# Variants of a minibinder against a hemerythrin-like domain

The target was a hemerythrin-like domain-containing protein from Pseudomonadota.

Target sequence: MKRAPFLLPLSREHHTALSLARRCERAAQAGDAALIAASCEEAVNALAGHLKSHFATEENSLLPLLQNAAQQPLVERTLAEHRQLQELHAGLLRHDATSLEAFGKTMIAHVRFEERELFPAIEASL

Starting binder sequence: SREDERLARIMVREARKAVRALKKAIKATRDPELKREAIGYVRALRRVLAGRGRRSARSVVHDLTQLMISSYALILKIRQ

Modelled complex:
């Protein structure tokens, strides 16, 4: 299915998020303290900046388009995964490698969920 | 960037389609509040389109994305 054009900016932001997430996962798996610290700082900055804006757009503007009962599990999963990512903030501030790996893995799975399930449901509602 | 510029061109084209869809919805609705809201989105979209040459591509894409999502939500509400 062709991506609806008004979702293209969000999908582009997903590419940026995937790139960061893969670096976070690789840094944690490599076990290099300097790389872990740098990647944790990148993740913290993203959560305070472009991911904060991205999540806000999805929560405040996009999710309300899904109004029927059958779609509410998609809404709930989106909100839960945003919360899970935000809850990693404290561990990322501490440069915790486990938190960094969880951030990478959770972000990758979350972007895949949005592209494969959430966005198609939005597109079908139009 | 070149990718930002490409995305901005796509979003400008799609925003013009959204304006046309909003104008159709304005003609179709009898609800004065929904009509007023739709006119507001037409004006907001036109303002971004008219001023886009003075703004970064990224800024234009951001504003058009927000306005287009809100516009389609309103169009769906009007069609109910």
């Amino acid at each position: 299915m062709k991506r609806a054009p008004f979702l293209l900016p969000l999908s582009r932001e997903h590419h940026t998020a995937l790139s960061l997430a893969r670096r976070c996962e690789r840094a944690a798996q490599a076990g290099d303290a300097a790389l872990i610290a740098a990647s944790c700082e990148e993740a913290v900055n993203a959560l305070a900046g472009h991911l904060k804006s991205h999540f806000a757009t999805e929560e405040n503007s996009l999710l309300p388009l899904l109004q029927n009962a059958a779609q509410q599990p998609l809404v709930e999963r989106t909100l839960a995964e945003h919360r899970q990512l935000q809850e990693l903030h404290a561990g990322l501030l501490r440069h915790d490698a486990t938190s960094l790996e969880a951030f990478g893995k959770t972000m990758i799975a979350h972007v895949r969920f949005e592209e494969r399930e959430l966005f198609p449901a939005i597109e079908a509602s139009l | 960037s070149r990718e930002d510029e490409r995305l901005a061109r796509i979003m400008v084209r799609e925003a013009r389609k959204a304006v046309r869809a909003l104008k159709k919805a304005i003609k179709a609705t009898r609800d004065p509040e929904l009509k007023r809201e739709a006119i507001g989105y037409v004006r907001a979209l036109r303002r971004v389109l008219a001023g886009r040459g003075r703004r970064s591509a990224r800024s234009v894409v951001h504003d058009l994305t927000q306005l287009m999502i809100s516009s389609y939500a309103l169009i769906l509400k009007i069609r109910q």

Every outcome is a prediction from scoring a modelled interface, and the structures too were computed, not measured.

1. The mutation L76Q replaced a leucine on binder helix 3 that only grazed the target's Leu65, Ser125 and Leu126. Predicted affinity was essentially unchanged, and the starting sequence remained the working design. Gln76 formed a hydrogen bond to the backbone of Ser125, and a backbone hydrogen bond appeared between binder Glu3 and target Arg12. These bonds may simply have replaced bonds to water.

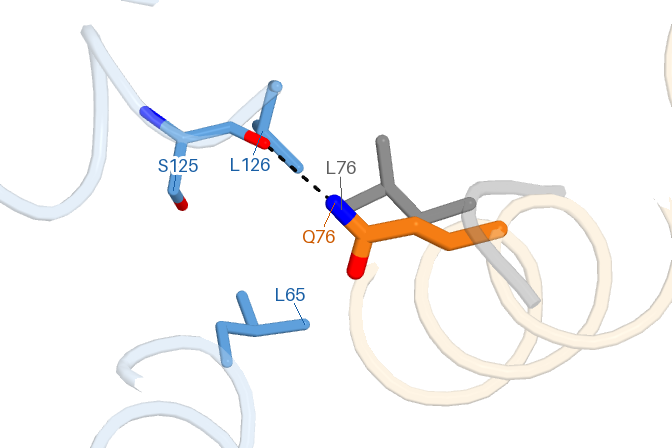
L76Q beside target Leu65, Ser125 and Leu126, with the old side chain gray, the new one orange and target residues blue. The close-ups each come from a single predicted structure, whose polar contacts are dashed; the text counts only contacts that most of the models share.

2. S70R and Y72K were made together on helix 3, where Ser70 had no lasting partner and Tyr72 brushed target Leu126. Predicted affinity increased, and this variant became the working design. Arg70 hydrogen-bonded to target Ser61, and Lys72 lay against target Phe6, as its long hydrocarbon stem allows. Either contact could explain the gain, which came although binder Arg58 now approached the like-charged target Arg12.

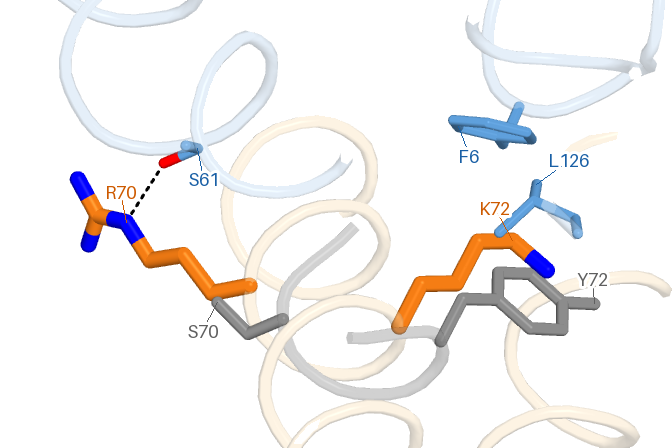
S70R and Y72K with target Phe6, Ser61 and Leu126.

3. On helix 1, L7G and M11W replaced a leucine resting on target Leu8 and Arg12 and a methionine resting on target Phe6 and Pro9. The variant was far inferior by the score and was set aside. It could not be placed reliably on the target. Glycine removes a side chain and destabilizes helices, while tryptophan may have been too bulky, so either could have been responsible.

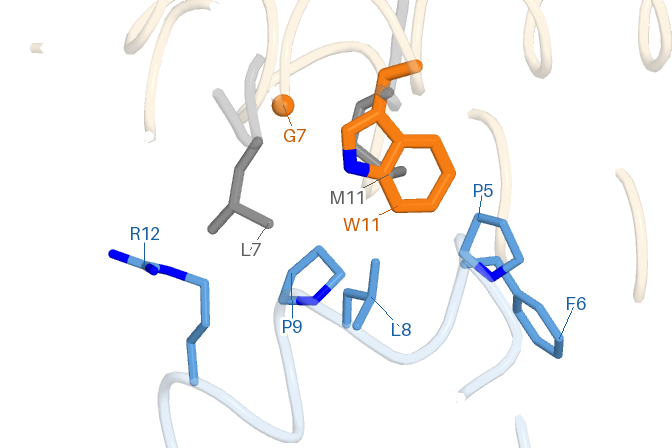
L7G and M11W with target Pro5, Phe6, Leu8, Pro9 and Arg12.

4. D4E lengthened the helix 1 aspartate that formed a salt bridge with target Arg12, and Q66Y replaced the helix 3 glutamine that touched and hydrogen-bonded to target Thr57. Predicted affinity decreased sharply, and neither mutation was kept. Glu4 preserved the salt bridge, but Tyr66 left Thr57 and merely skimmed target Ser61, to which binder Arg70 no longer bonded. The lost bonds suggest that the aromatic ring disrupted this polar patch, although it was not tested alone.

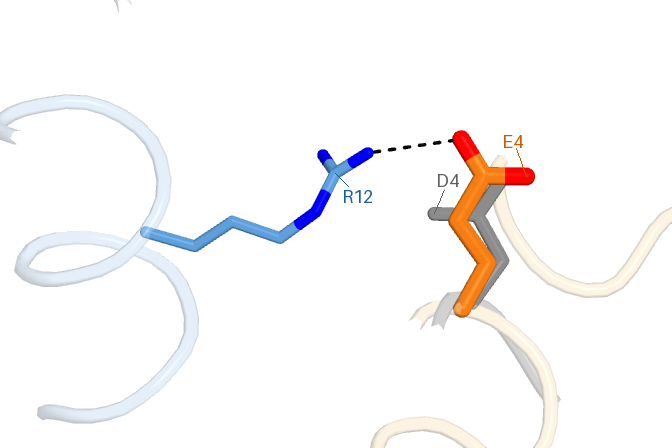
D4E next to target Arg12.

5. E3L and L7Q altered helix 1, where Glu3 leaned on target Arg12 and Leu7 on both Arg12 and the target's Leu8. By the score, the pair was much inferior to the working design and was dropped. Leu3 still met Arg12, and Gln7 both touched and hydrogen-bonded to it, but no longer reached Leu8. A plausible reading is that the new polar bond did not repay the lost hydrophobic contact, though removing an acid near Arg12 may also have mattered.

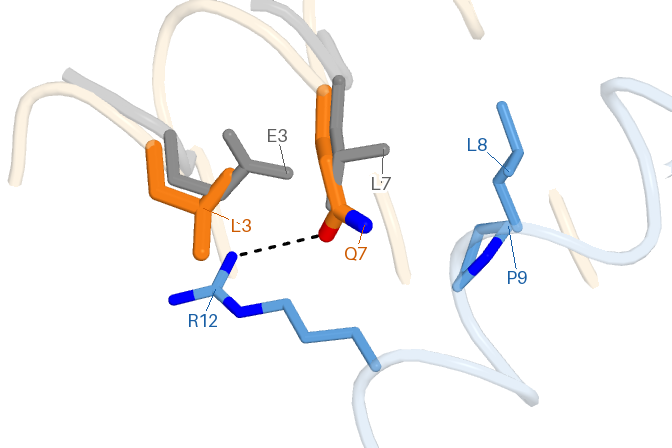
E3L and L7Q with target Leu8, Pro9 and Arg12.

6. R70F exchanged the binder arginine that hydrogen-bonded to target Ser61 for an aromatic residue. A large decrease in predicted affinity followed, so arginine stayed. Phe70 sat against Ser61 but had no donor to offer its hydroxyl. Because this mutation came alone, it showed that position 70 mattered, probably through arginine's hydrogen bond or its charge.

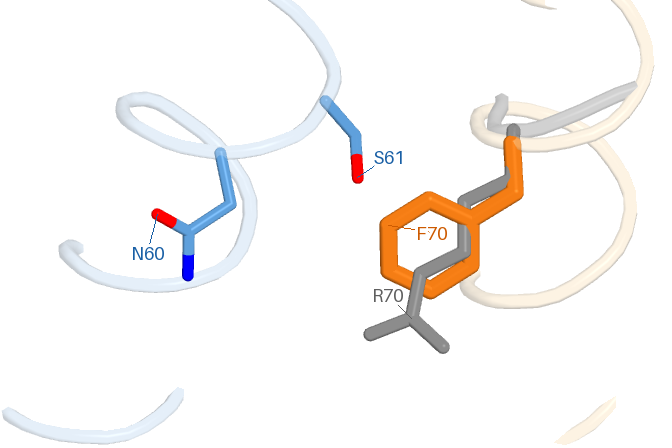
R70F near target Asn60 and Ser61.

7. E14D shortened the helix 1 glutamate lying against target Pro5, while Q66I replaced the glutamine bonded to target Thr57. The variant was about level by the score, and the working design stood. Asp14 still touched Pro5, and Ile66 touched Thr57 without a hydrogen bond. Binder Ile10 gained contact with Pro5, while binder Met11 lost target Phe6. The bond to Thr57 therefore seemed dispensable, at least in this combination.

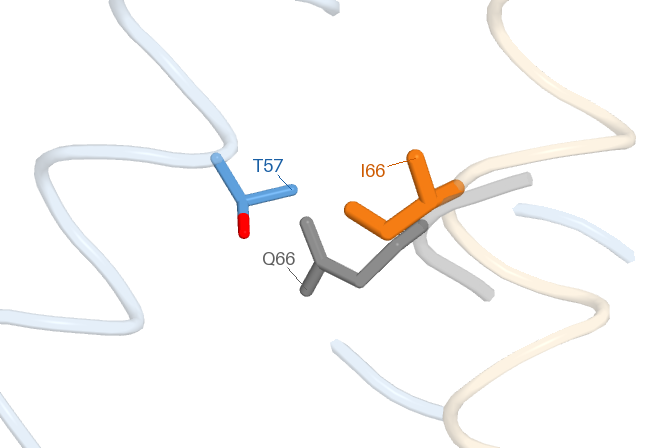
Q66I beside target Thr57.

8. L7M replaced the leucine on target Leu8 and Arg12, and I69H replaced a helix 3 isoleucine nestled among target Phe6, Ser61 and Leu62. Predicted affinity decreased steeply, and the variant was discarded. No dependable binding arrangement emerged. Since methionine is a fairly conservative substitute for leucine, a polar imidazole in a largely hydrophobic site was the likelier cause, but the two effects were not separated.

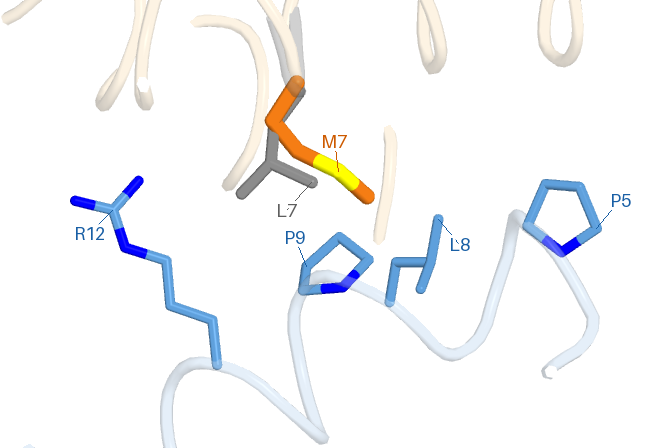
L7M, with the variant laid onto the earlier design's pose, near target Pro5, Leu8, Pro9 and Arg12.

9. E14V and I69T changed the glutamate on target Pro5 and the isoleucine on target Phe6, Ser61 and Leu62. This combination proved far inferior by the score and was not retained. Its position on the target was again uncertain. Threonine is smaller and more polar than isoleucine and may have filled the site poorly, while valine, a weak helix former, may have added to the cost.

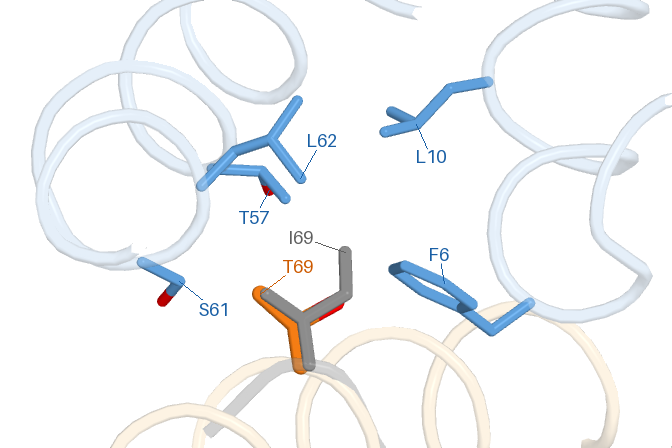
I69T, overlaid on the earlier design's pose, with target Phe6, Leu10, Thr57, Ser61 and Leu62.

10. I69L moved the branch point of the side chain facing target Phe6, Ser61 and Leu62. Predicted affinity increased greatly, making this the working design. Leu69 kept the same partners, while binder Arg70 settled against Ser61 and binder Ala73 against target Pro64 and Leu65. Leucine branches farther from the backbone than isoleucine and suits a helix better, which probably let this stretch of helix 3 sit closer to the target.

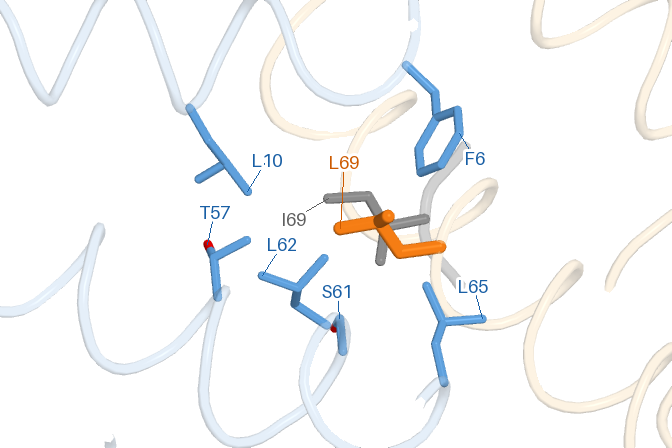
I69L among target Phe6, Leu10, Thr57, Ser61, Leu62 and Leu65.

11. Q66N and M68V shortened two helix 3 side chains: Gln66, by now hydrogen-bonded to target Thr57 and Ser61, and Met68, which lay on target Phe6. The variant was superior by the score, and both mutations were carried forward. Asn66 kept those bonds, whereas Val68 scarcely reached Phe6. Binder Leu7 gained target Pro9, binder Glu14 gained Phe6, and binder Arg58 no longer sat near target Arg12. Smaller side chains may have allowed a snugger fit with less repulsion, but neither mutation could be credited alone.

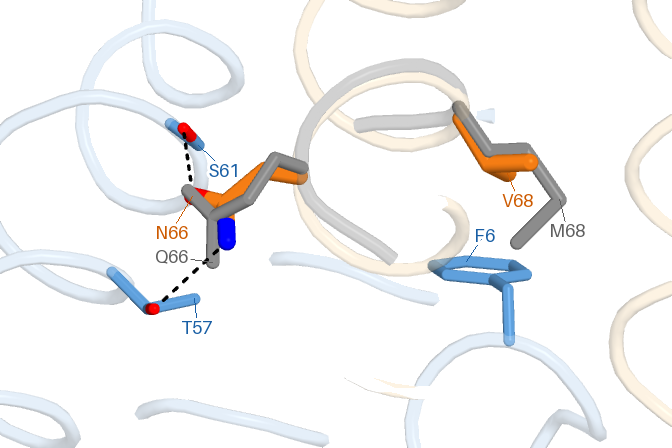
Q66N and M68V with target Phe6, Thr57 and Ser61.

12. K72F put an aromatic ring in place of the lysine lying on target Phe6. Predicted affinity hardly moved, and lysine was retained. Phe72 touched both Phe6 and target Leu126, but binder Arg58 returned to the vicinity of target Arg12. The added packing and the repulsion may have offset each other.

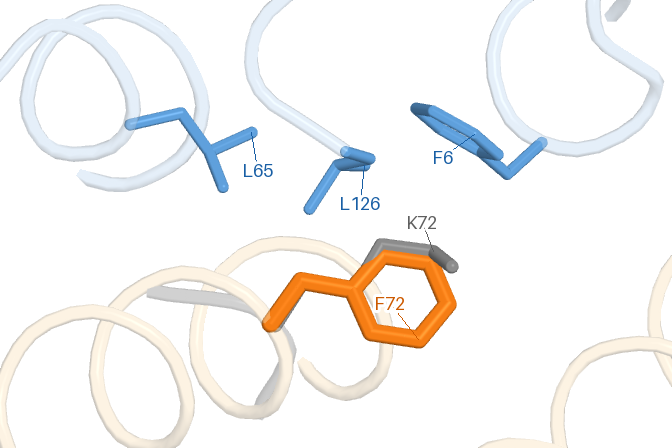
K72F with target Phe6, Leu65 and Leu126.

13. E14L and R70L substituted leucine for the glutamate on target Pro5 and Phe6 and for the arginine bonded to target Ser61. Predicted affinity decreased, leaving the working design in place. Both leucines kept those neighbours, but the hydrogen bond disappeared. Binder Ile10 lost target Pro5 and Leu8, and binder Met11 lost Phe6, although binder Glu3 gained a salt bridge to target Arg12. The result fitted a preference for arginine at position 70, with looser packing of helix 1 as another possible cause.

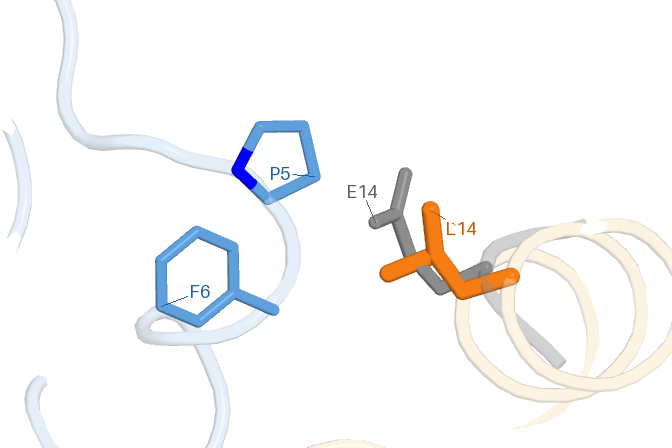
E14L beside target Pro5 and Phe6.

14. E14Y and N66H introduced rings where Glu14 met target Pro5 and Phe6 and where Asn66 bonded to target Thr57 and Ser61. The variant was markedly inferior by the score and was not adopted. Both new residues reproduced the old contacts, hydrogen bonds included, and only binder Ile10 lost its contact with target Leu8. The contacts did not explain so large a decline.

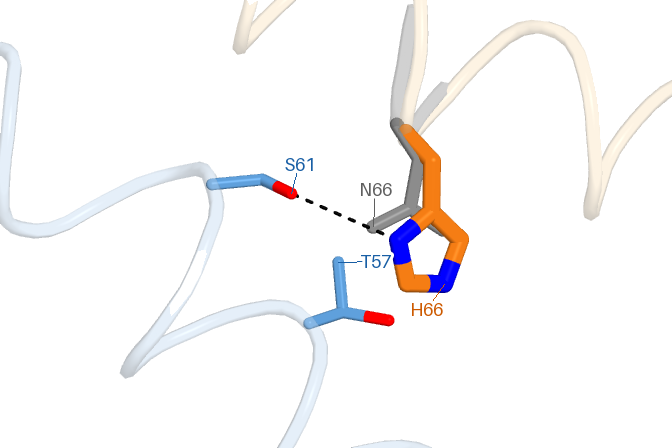
N66H with target Thr57 and Ser61.

15. On helix 3, L69Y enlarged the leucine among target Phe6, Ser61 and Leu62, and K77D reversed the charge of a lysine just within reach of target Gln67. Predicted affinity stayed about the same, and neither was kept. Tyr69 retained leucine's partners, added target Leu10 and Thr57, and hydrogen-bonded to the Phe6 backbone, while Asp77 bonded to Gln67. However, binder Ala73 lost target Leu65 and its backbone bond with Gln67, and binder Ile10 lost target Leu8. The site apparently accepted a larger residue, with losses elsewhere balancing the gains.

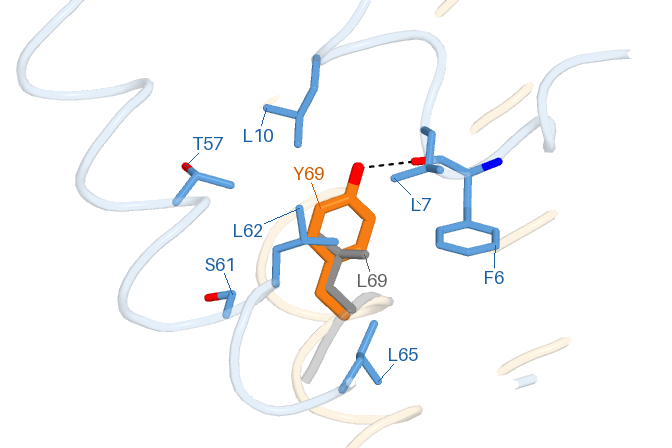
L69Y among target Phe6, Leu7, Leu10, Thr57, Ser61, Leu62 and Leu65.

16. H62R replaced a helix 3 histidine in glancing contact with target Ser53 and Thr57. The variant was comparable by the score, so histidine remained. The arginine found no consistent partner, suggesting that this position contributed little to the interface.

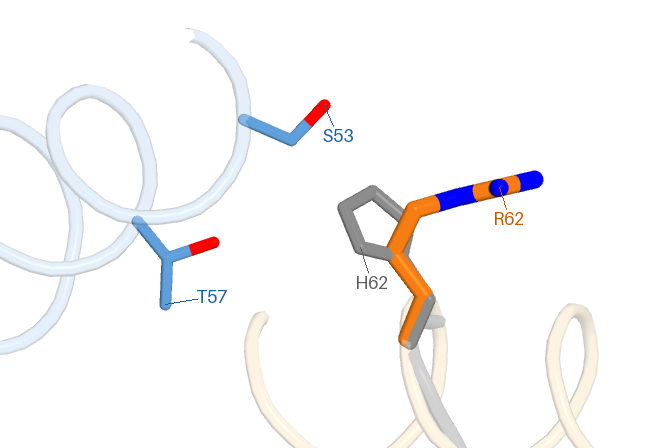
H62R near target Ser53 and Thr57.

17. L76I changed the binder leucine that by now lay against target Leu65, Gln67 and Leu126. There was no appreciable change in predicted affinity, and leucine was kept. Ile76 held Gln67 and Leu126 but lost Leu65, and binder Arg58 again neared target Arg12. Branching evidently mattered less here, toward the helix end, than at position 69.

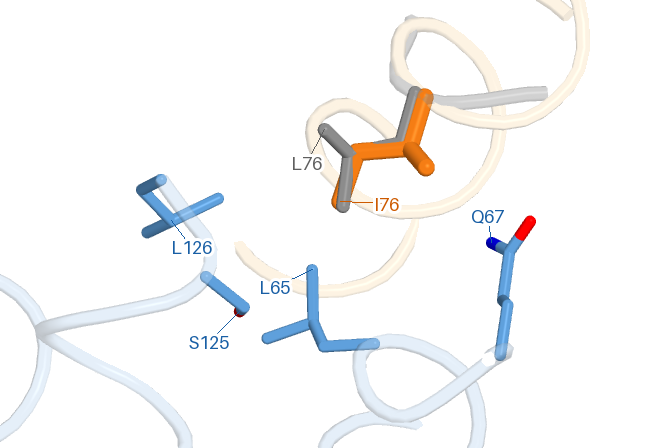
L76I with target Leu65, Gln67, Ser125 and Leu126.

The best design overall was variant 11, carrying Q66N, M68V, I69L, S70R and Y72K. It was far superior to the start by the score, and its interface was predicted with confidence.

Final binder sequence: SREDERLARIMVREARKAVRALKKAIKATRDPELKREAIGYVRALRRVLAGRGRRSARSVVHDLTNLVLRSKALILKIRQ

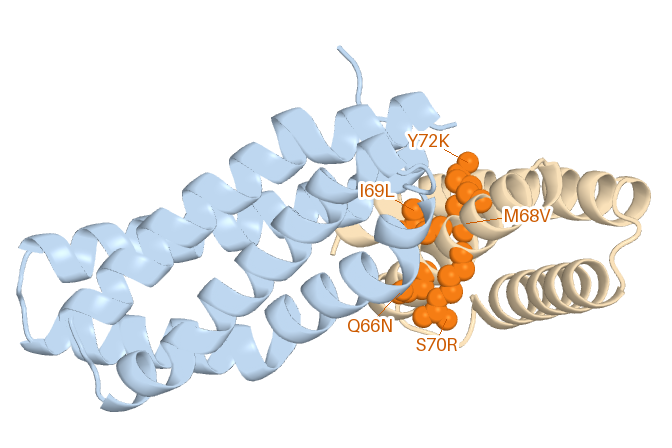
The final complex, with the target pale blue, the binder pale orange and the side chains that differ from the start as orange spheres.

The predictions favored a binder that laid two helices across the target's hydrophobic Pro5 to Pro9 segment and the stretch from Thr57 to Gln67. The clearest preferences lay on binder helix 3: leucine at position 69, against target Phe6, Ser61 and Leu62, and arginine at 70, hydrogen-bonded to Ser61. Compact residues were favored as a pair at 66 and 68, with asparagine bonding to target Thr57 and Ser61. Binder Ala73, Leu76 and Gln80 extended the interface toward target Gln67, and position 72 accepted lysine or phenylalanine against Phe6. On helix 1, hydrophobic Leu7, Ile10 and Met11 covered the Pro5 to Pro9 segment, flanked by binder Glu3 and Glu14 and joined by Val61 from helix 3.

The predictions disfavored phenylalanine at binder position 70. On the less certain evidence of paired mutations, they also argued against leucine there, histidine or threonine at 69, rings at 66, glycine or glutamine at 7, and tryptophan at 11. Extra hydrogen bonds at positions 76 and 77 brought no predicted gain. Overall, they favored closely fitting hydrophobic side chains around target Phe6, with a hydrogen-bond donor kept on target Ser61.